Antibody variants against the sulfurtransferase GlpE

The surface this antibody Fv covers on GlpE, a bacterial thiosulfate sulfurtransferase, combines an exposed acidic loop with hydrophobic side chains from neighbouring strands and a helix, bordered by more polar groups. In the starting design, the heavy chain lies along the loop and the light chain sits over the helix.

Target sequence: MAKNHSPRFLEIVNSAKSRVPECTVQDVKSRRDKGEEFILIDVREDKEFNKGRIPGAIHLGKGIIERDVEQLVPDTSTLLILYCGGGFRSALAADNLQTMGYTNVISMDGGFSGWKSADYEIETE

Starting design: VH: QVQLVQSGAEVKKPGSSVKVSCKASGYTFTFLRISWVRQAPGQGLEYLGYIYPRSGNTNYNDKFKGRVTITADKSTSTAYMELSSLRSEDTAVYYCARLVLLPVGGYRAVWGQGTMVTVSS VL: DVVMTQSPLSLPVTLGQPASISCRSSQSVNERYANLLLYWFQQRPGQSPRRLIYKASKLDSGVPDRFSGSGSGTDFTLKISRVEAEDVGVYYCMQLHLGQLTFGQGTKLEIK

The predicted pose of the binder on its target:
């Protein structure tokens, strides 16, 4: 189901999207199939991640990713692809990581919803 | 099949340098990091550093900073590790490895066969 | 710097009996991420090391299910439920911390 977002939320998301590169779920699938190294980060809440995720994704929730990312990814040139449910929370997070000096951060538009709609593999364990 | 094939054994004098090669095959070389790890005779494993061939970015163990240089040649799918100002305690088997630390998916770690470097006067 | 301490360093085991190896980190990794950053390697005599376990508890491809890993924070354990002759070798834990890889000293497993 499509979500209705509040106007003020959309305002900051659209602002972030103007600064943040985006990709499609198909782009991420293609990179994965080619064996390209990147870090896939799920920025959703714990309950969302625990119910299911893209295989291989690391969980760094939107509320803590800025605090914790350097511990896992100290090389700021590493390709990071962030996703959430639809691509809005991940755009906000990617924008902040760029401010922190991460030079290769991409937000996956369509998010986990788009991934499921494409019938790509998910991990539920 | 993924392979890392290293150059042959070397005997070096103290104060000299050694450059060990590591040729990758069976995957796209630019996609994954190559790490270097050494093992002195009868001793454990010791990390030297890595290179990310896509960007050329490196990370070095501070113990070896200033003496180790890791490079990659994309055209030949080959990584190199050069250790300078050799000392007798640098005598070890040197491994390259595709460790696959935080990858998307469960890609397999692969090690080279090792290169014995002996430093003696 | 991070130090990874393994215990015991020498582990003679009777064939068919269980074995347990502990690994302790000198620095606390954020416990939320500790398991993502912990690995176990096996090095058989005369061979290159091979990865046994990643994410503290996930078995690598081709590793028998008699191996298991557990733990969190600074304390991690590798167990073999029934030791077989092919398990002889040296076992290393390894932790990623701020881009650096640190190996434990190794535990030499041998058959009594």
């Amino acid at each position: 189901m499509a979500k209705n977002h509040s106007p003020r939320f959309l305002e900051i998301v659209n602002s972030a999207k103007s600064r943040v590169p985006e990709c499609t779920v198909q782009d991420v699938k293609s990179r994965r199939d080619k064996g390209e190294e990147f870090i896939l980060i799920d920025v959703r809440e714990d309950k969302e991640f625990n119910k299911g995720r893209i295989p291989g994704a690391i969980h760094l929730g939107k509320g803590i990713i800025e605090r914790d990312v350097e511990q896992l990814v100290p090389d700021t040139s590493t390709l990071l692809i962030l996703y959430c449910g639809g691509g809005f929370r991940s755009a906000l997070a990617a924008d902040n990581l760029q401010t922190m000096g991460y030079t290769n951060v991409i937000s996956m538009d369509g998010g986990f919803s788009g991934w499921k709609s494409a019938d790509y593999e998910i991990e539920t364990e | 099949q993924v392979q890392l094939v290293q150059s042959g054994a070397e005997v070096k004098k103290p104060g000299s340098s050694v450059k060990v090669s590591c040729k990758a095959s069976g995957y796209t070389f630019t996609f994954l990091r190559i790490s270097w790890v050494r093992q002195a005779p009868g001793q454990g494993l010791e990390y030297l550093g890595y290179i990310y061939p896509r960007s050329g970015n490196t990370n070095y163990n501070d113990k070896f900073k200033g003496r180790v240089t890791i490079t990659a040649d994309k055209s030949t799918s080959t990584a190199y590790m050069e250790l300078s100002s050799l000392r007798s305690e640098d005598t070890a088997v040197y491994y390259c490895a595709r460790l696959v630390l935080l990858p998307v998916g469960g890609y397999r770690a692969v090690w080279g066969q090792g290169t014995m470097v002996t430093v003696s006067s | 710097d991070v130090v990874m301490t393994q215990s015991p360093l020498s582990l003679p085991v009777t064939l068919g009996q269980p074995a347990s190896i502990s690994c302790r980190s000198s620095q606390s990794v954020n416990e939320r991420y500790a398991n993502l950053l912990l690995y176990w390697f096996q090095q058989r005599p005369g061979q290159s090391p091979r990865r046994l376990i990643y994410k503290a508890s996930k078995l690598d491809s081709g590793v028998p299910d008699r191996f298991s890993g557990s733990g969190s924070g600074t304390d991690f354990t590798l167990k073999i439920s029934r030791v077989e002759a092919e398990d002889v070798g040296v076992y290393y834990c390894m932790q990623l911390h701020l881009g650096q890889l640190t190996f434990g000293q190794g535990t030499k497993l041998e058959i009594k």

All structures and outcomes here come from computation, and no affinity has been measured. Residues are numbered sequentially along each chain, not by an antibody scheme. Each round edits the parent, meaning the best design so far, and is judged against it.

Round 1 makes heavy-chain L102H in CDR-H3, where the leucine rests against target I58 and L72. The variant is predicted to perform worse than the parent and is set aside. It has no reliable pose, but a polar imidazole is plausibly a poorer partner for these aliphatic side chains, at least in this parent.

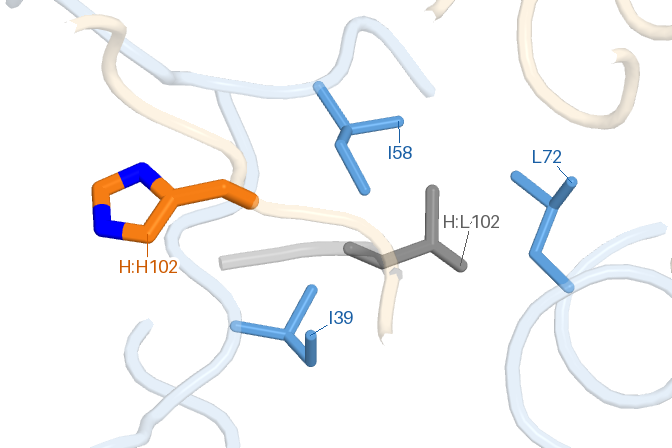
Heavy-chain L102H is laid onto the parent's pose, with the old side chain gray, the new one orange, and target I39, I58 and L72 blue. The close-ups each come from a single predicted structure, whose polar contacts are dashed; the description keeps to bonds found in a majority of the models.

Round 2 tries heavy-chain F31L in CDR-H1. The phenylalanine lies against target E36, and its backbone hydrogen-bonds to that of target E37. The computed call is weakened binding, so the parent stays. The variant cannot be placed with confidence; my guess is that leucine lacks the broad, flat face that the ring offers the loop.

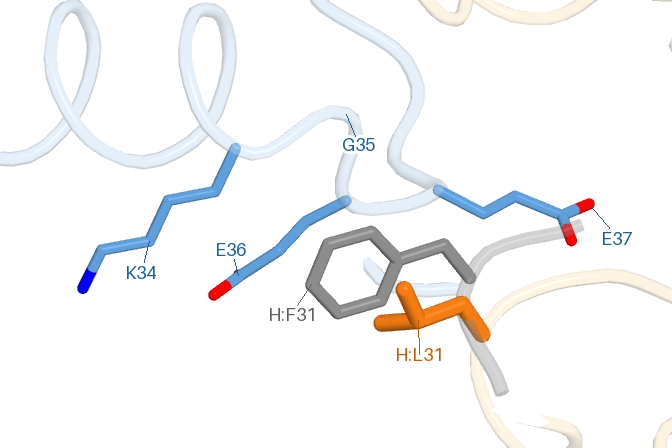
Heavy-chain F31L is shown beside target K34, G35, E36 and E37.

Round 3 makes heavy-chain R54T in CDR-H2, where the arginine only grazes target E36, L79 and N104. Predicted binding deteriorates, and the edit is dropped. No dependable pose emerges. Such light contacts explain little, although a positive charge near an acidic loop could help at a distance.

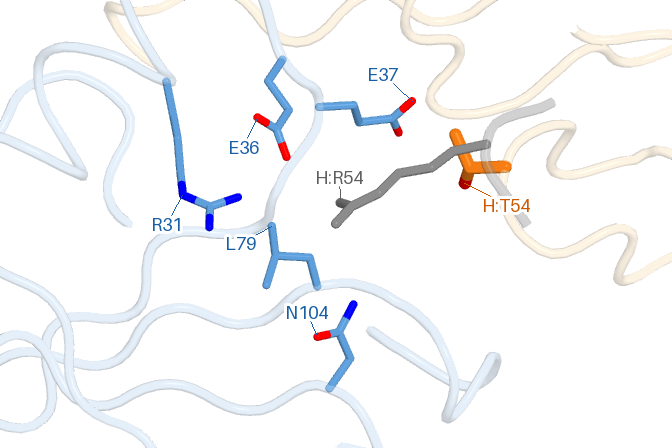
Heavy-chain R54T is laid onto the parent's pose near target E36, L79 and N104.

Round 4 pairs heavy-chain L102Y with light-chain G99L in CDR-L3. The leucine sits on target I58 and L72, while the glycine just reaches target P74. With these edits, the target is expected to be held far more weakly, so neither is kept. The binding geometry is uncertain. Both edits add bulk, which suggests crowding, but either could be responsible.

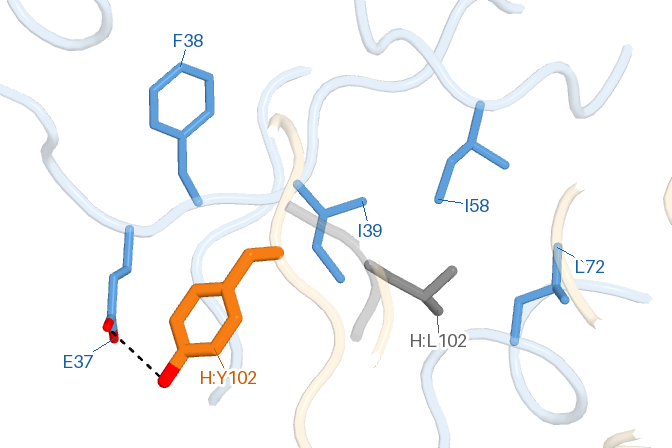
Heavy-chain L102Y is shown with target I39, I58 and L72.

Round 5 combines light-chain V29Q and Y33S in CDR-L1. The valine brushes target Q71, while the tyrosine covers target L60, D68 and L72 and hydrogen-bonds to D68. The variant performs worse than the parent in the prediction and is discarded. There is no trustworthy pose to inspect. Serine could hardly cover the same surface as tyrosine, but this pairing cannot assign the loss to it.

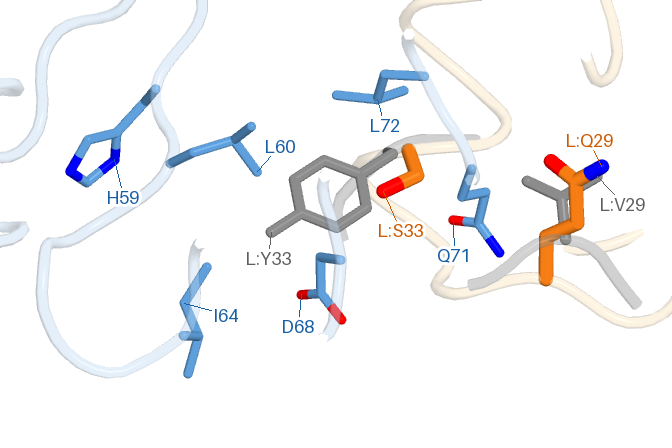
Light-chain V29Q and Y33S are laid onto the parent's pose near target L60, D68, Q71 and L72.

Round 6 takes light-chain V29Q alone, replacing the valine at the edge of target Q71. The prediction is again weakened binding, and the parent stands. With no settled pose, the contacts offer no explanation, though the valine may support the shape of its own loop. Since this edit is unfavorable by itself, the previous round does not establish a cost for light-chain Y33S.

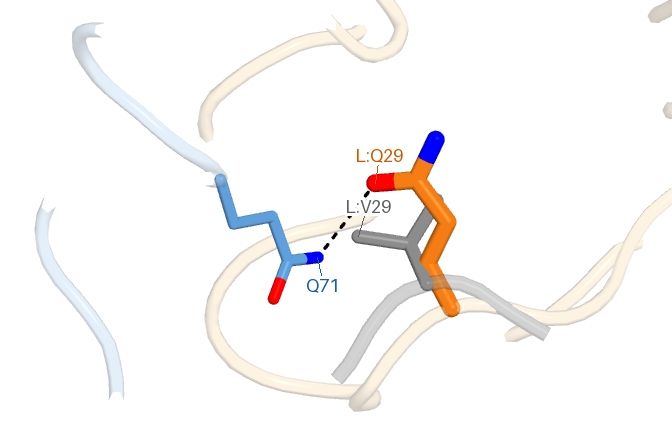
Light-chain V29Q is shown next to target Q71.

Round 7 makes heavy-chain L32H in CDR-H1, where the leucine leans on target E37. Modelled binding improves, and this variant becomes the parent. The histidine keeps the packing and adds a hydrogen bond to the same glutamate. The likely advantage is that an imidazole can both lie against this acidic residue and donate a hydrogen bond, which leucine's side chain cannot do.

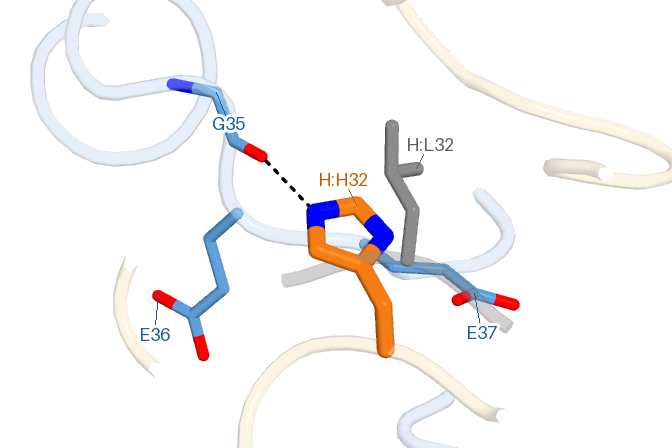
Heavy-chain L32H is shown with target G35, E36 and E37.

Round 8 combines heavy-chain L102H and Y107V in CDR-H3. In this parent the leucine contacts target L72, and the tyrosine spans target G35, E36 and E37, hydrogen-bonding to the E36 backbone. Should the pair be adopted, the target is predicted to be held about equally tightly, so the parent stays. The histidine now meets target I39, and the valine retains only target G35. The histidine that was unfavorable in round 1 is tolerated here, perhaps because the parent has changed or because the valine offsets its cost.

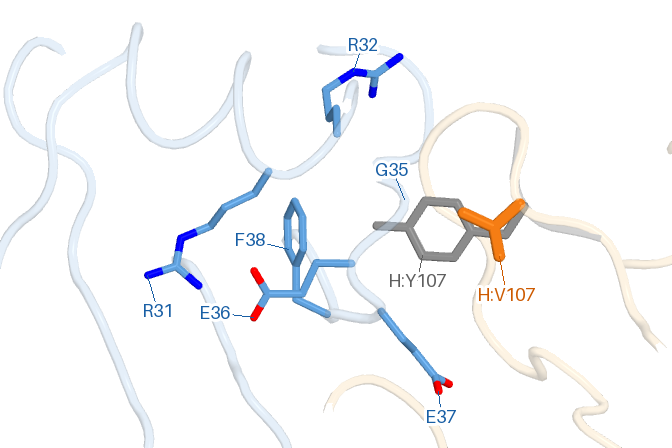
Heavy-chain Y107V is shown near target G35, E36 and E37.

Round 9 makes light-chain L98D in CDR-L3, where the leucine skims target E70, Q71 and P74. The variant is predicted to perform far worse than the parent and is dropped. It cannot be positioned reliably, but a carboxylate near target E70 probably brings repulsion, along with a penalty for any water it has to shed.

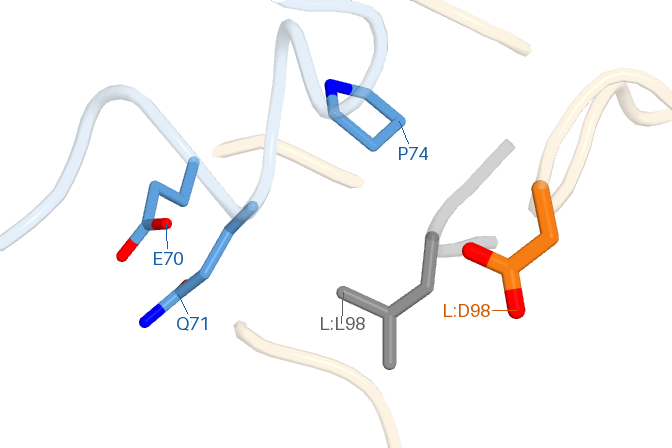
Light-chain L98D is shown with target E70, Q71 and P74.

Round 10 tries heavy-chain P103G in CDR-H3, where the proline makes only glancing contact with target F38. The computed call is greatly improved binding, and the variant becomes the parent. The glycine itself hardly touches target F38 and I39, but its surroundings shift. Heavy-chain F31 recovers its backbone hydrogen bond with target E37, absent in the previous parent, while heavy-chain V104 leaves target R32 and heavy-chain Y107 loses its packing and hydrogen bond with target E36. I infer that removing proline's constraint lets CDR-H3 settle into a better fit.

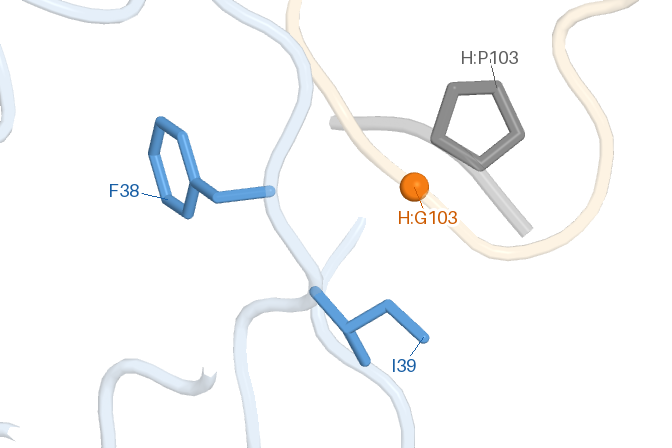
Heavy-chain P103G is shown beside target F38 and I39.

Round 11 makes heavy-chain Y107F, taking the hydroxyl from a tyrosine that now has no persistent target contact. Predicted binding remains comparable, and the parent is retained. The phenylalanine rests on target G35, but neither this contact nor the hydroxyl seems to matter much.

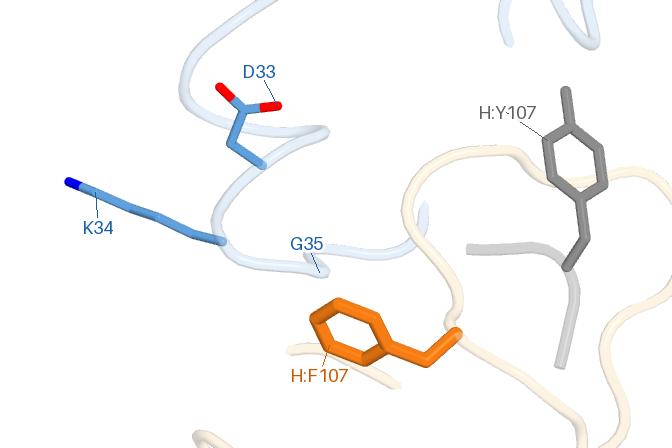
Heavy-chain Y107F is shown near target D33, K34 and G35, with the parent laid onto the variant's pose.

Round 12 combines heavy-chain R33T and Y107S. The arginine, in CDR-H1, engages target E37 through a salt bridge and a hydrogen bond from its own backbone; the tyrosine has no lasting contact. With both edits, the target is expected to be held more tightly, and the variant becomes the parent. The threonine only brushes target E37, and the serine finds no steady partner. These contacts do not explain the gain, and neither edit can take sole credit, but the salt bridge appears dispensable here.

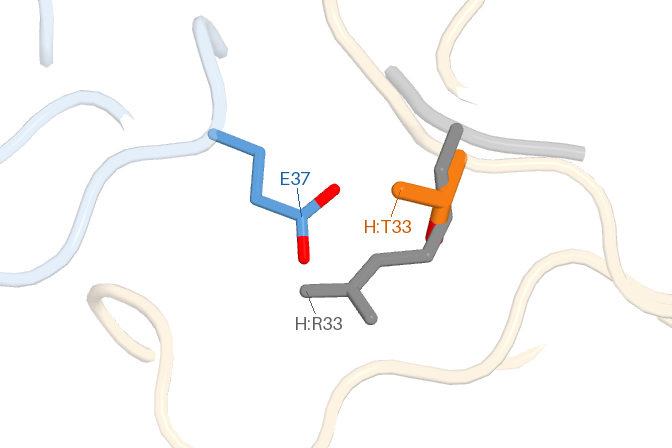
Heavy-chain R33T is shown next to target E37.

Round 13 makes heavy-chain H32Y. The histidine currently lies against target E37 and hydrogen-bonds to the backbone of target G35. The variant performs far worse than the parent in the model, so histidine stays. Tyrosine makes the same contacts, which leaves the loss unexplained by them. Taken with the original leucine, it suggests that the site prefers a side chain that is both polar and compact.

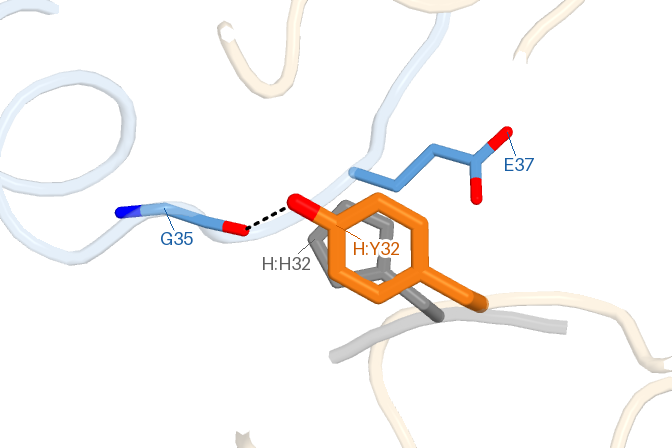
Heavy-chain H32Y is shown with target G35 and E37.

Round 14 pairs heavy-chain F31I and L102I. The phenylalanine now stretches across target K34, G35 and E36 and pairs backbones with target E37, while the leucine contacts target I39 and L72. The prediction is sharply weakened binding, and both edits are dropped. Heavy-chain I102 keeps the leucine's partners, but heavy-chain I31 retains only target E36. Heavy-chain H32 also loses its hydrogen bond to target G35, although light-chain L36 gains contact with target L72. A loosened grip on the acidic loop is a plausible cause, though neither edit is isolated.

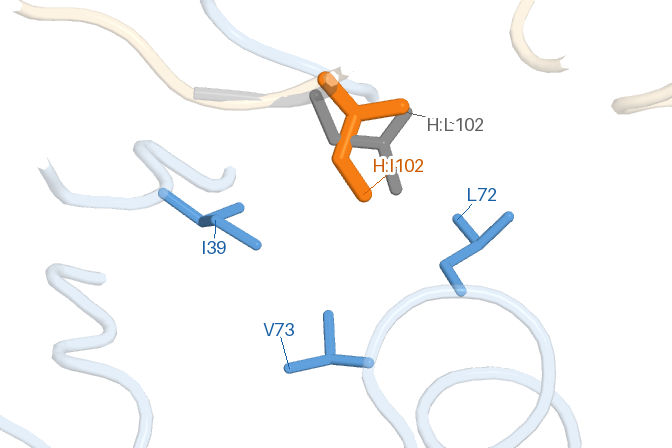
Heavy-chain L102I is shown with target I39, L72 and V73.

Round 15 makes light-chain N30Q in CDR-L1, where the asparagine lightly touches target D68 and Q71. Computed binding deteriorates greatly, and the parent stays. No convincing pose accounts for so large an effect from an extra methylene. Asparagine often stabilizes turns, so the cost may lie in the loop's conformation.

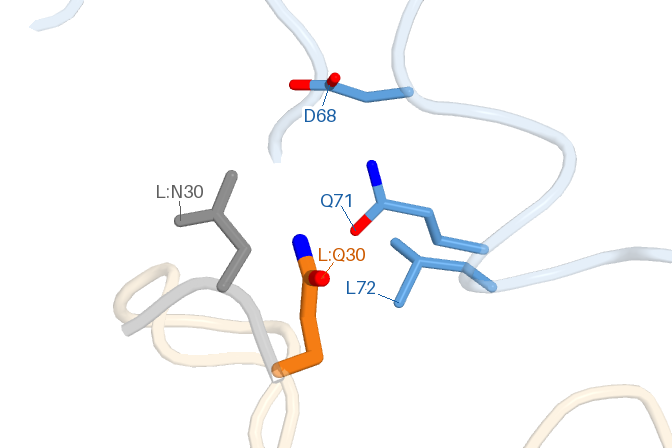
Light-chain N30Q is laid onto the parent's pose near target D68, Q71 and L72.

Round 16 combines heavy-chain F31N with light-chain Y33V. The phenylalanine covers target K34 through E36 and has its backbone bond to target E37; the tyrosine lies on target L60, D68 and L72 and hydrogen-bonds to D68. Should these edits be adopted, the predicted hold on the target is far weaker, so neither goes forward. The asparagine merely grazes target E37. The valine keeps target D68 and L72 but loses L60 and the hydrogen bond, while light-chain L36 picks up target L72. Lost aromatic coverage probably matters, though I cannot divide the cost between the sites.

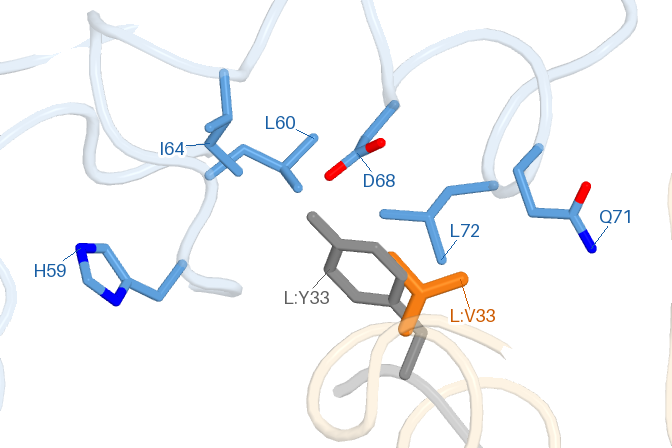
Light-chain Y33V is shown with target L60, D68 and L72.

Round 17 makes heavy-chain V104E in CDR-H3. The valine nestles against target F38 and L40, with a hydrogen bond between its backbone and that of F38. The variant is predicted to perform far worse than the parent and is set aside. Glutamate preserves the backbone bond but packs against target G56 instead, and heavy-chain S107 gains a hydrogen bond to the target G35 backbone. The likely problem is that a charged side chain gives up the hydrophobic patch and gets little in return.

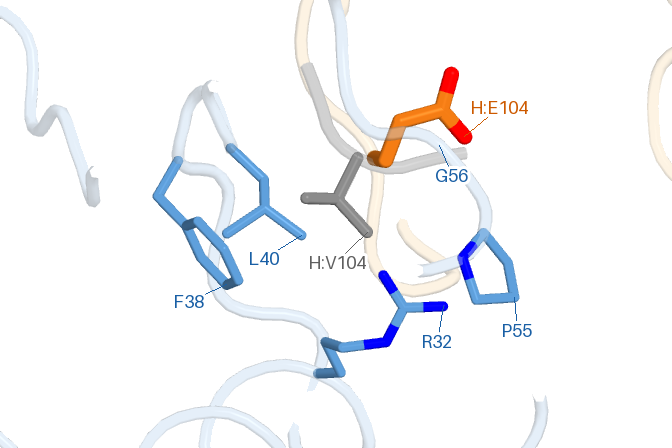
Heavy-chain V104E is shown with target F38, L40 and G56.

The best design overall is the one from round 12, carrying heavy-chain L32H, R33T, P103G and Y107S with an unchanged light chain. Its predicted binding is far better than that of the start, and its modelled interface is moderately confident.

Final design: VH: QVQLVQSGAEVKKPGSSVKVSCKASGYTFTFHTISWVRQAPGQGLEYLGYIYPRSGNTNYNDKFKGRVTITADKSTSTAYMELSSLRSEDTAVYYCARLVLLGVGGSRAVWGQGTMVTVSS VL: DVVMTQSPLSLPVTLGQPASISCRSSQSVNERYANLLLYWFQQRPGQSPRRLIYKASKLDSGVPDRFSGSGSGTDFTLKISRVEAEDVGVYYCMQLHLGQLTFGQGTKLEIK

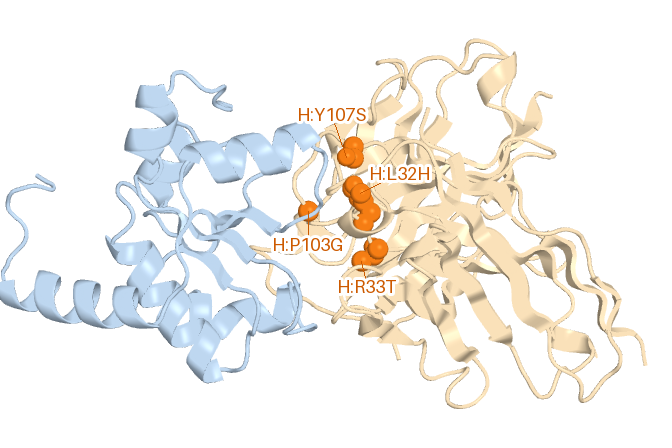
The final complex is shown with GlpE pale blue, the binder pale orange, and the side chains that differ from the start as orange spheres.

Along GlpE's acidic loop, the predictions favor close packing and hydrogen bonds to the backbone, with no apparent need for a salt bridge to target E37. That means phenylalanine at heavy-chain 31 across target K34 to E36, and a compact, polar histidine at heavy-chain 32. In CDR-H3 they favor a flexible glycine at heavy-chain 103 between aliphatic residues: heavy-chain L102 on target I39 and L72, although histidine is tolerated in one pairing, and heavy-chain V104 on target F38 and L40. Small polar residues at heavy-chain 33 and 107 are favored together, and the latter position accepts several side chains.

In the final model, light-chain Y33 supplies a ring and a hydrogen bond at target L60, D68 and L72, while light-chain L36, L37 and L98 cover target I58, L72 and Q71, respectively. The polar contacts, from light-chain R32 to target D46 and H59 and from heavy-chain Y50 and N57 to target D75 and S77, are untested by any edit. The predictions argue against acidic side chains at heavy-chain 104 or light-chain 98, a larger ring at heavy-chain 32, and loss of the ring at heavy-chain 31. They also favor keeping heavy-chain R54 and light-chain V29 and N30, however little these seem to touch the target.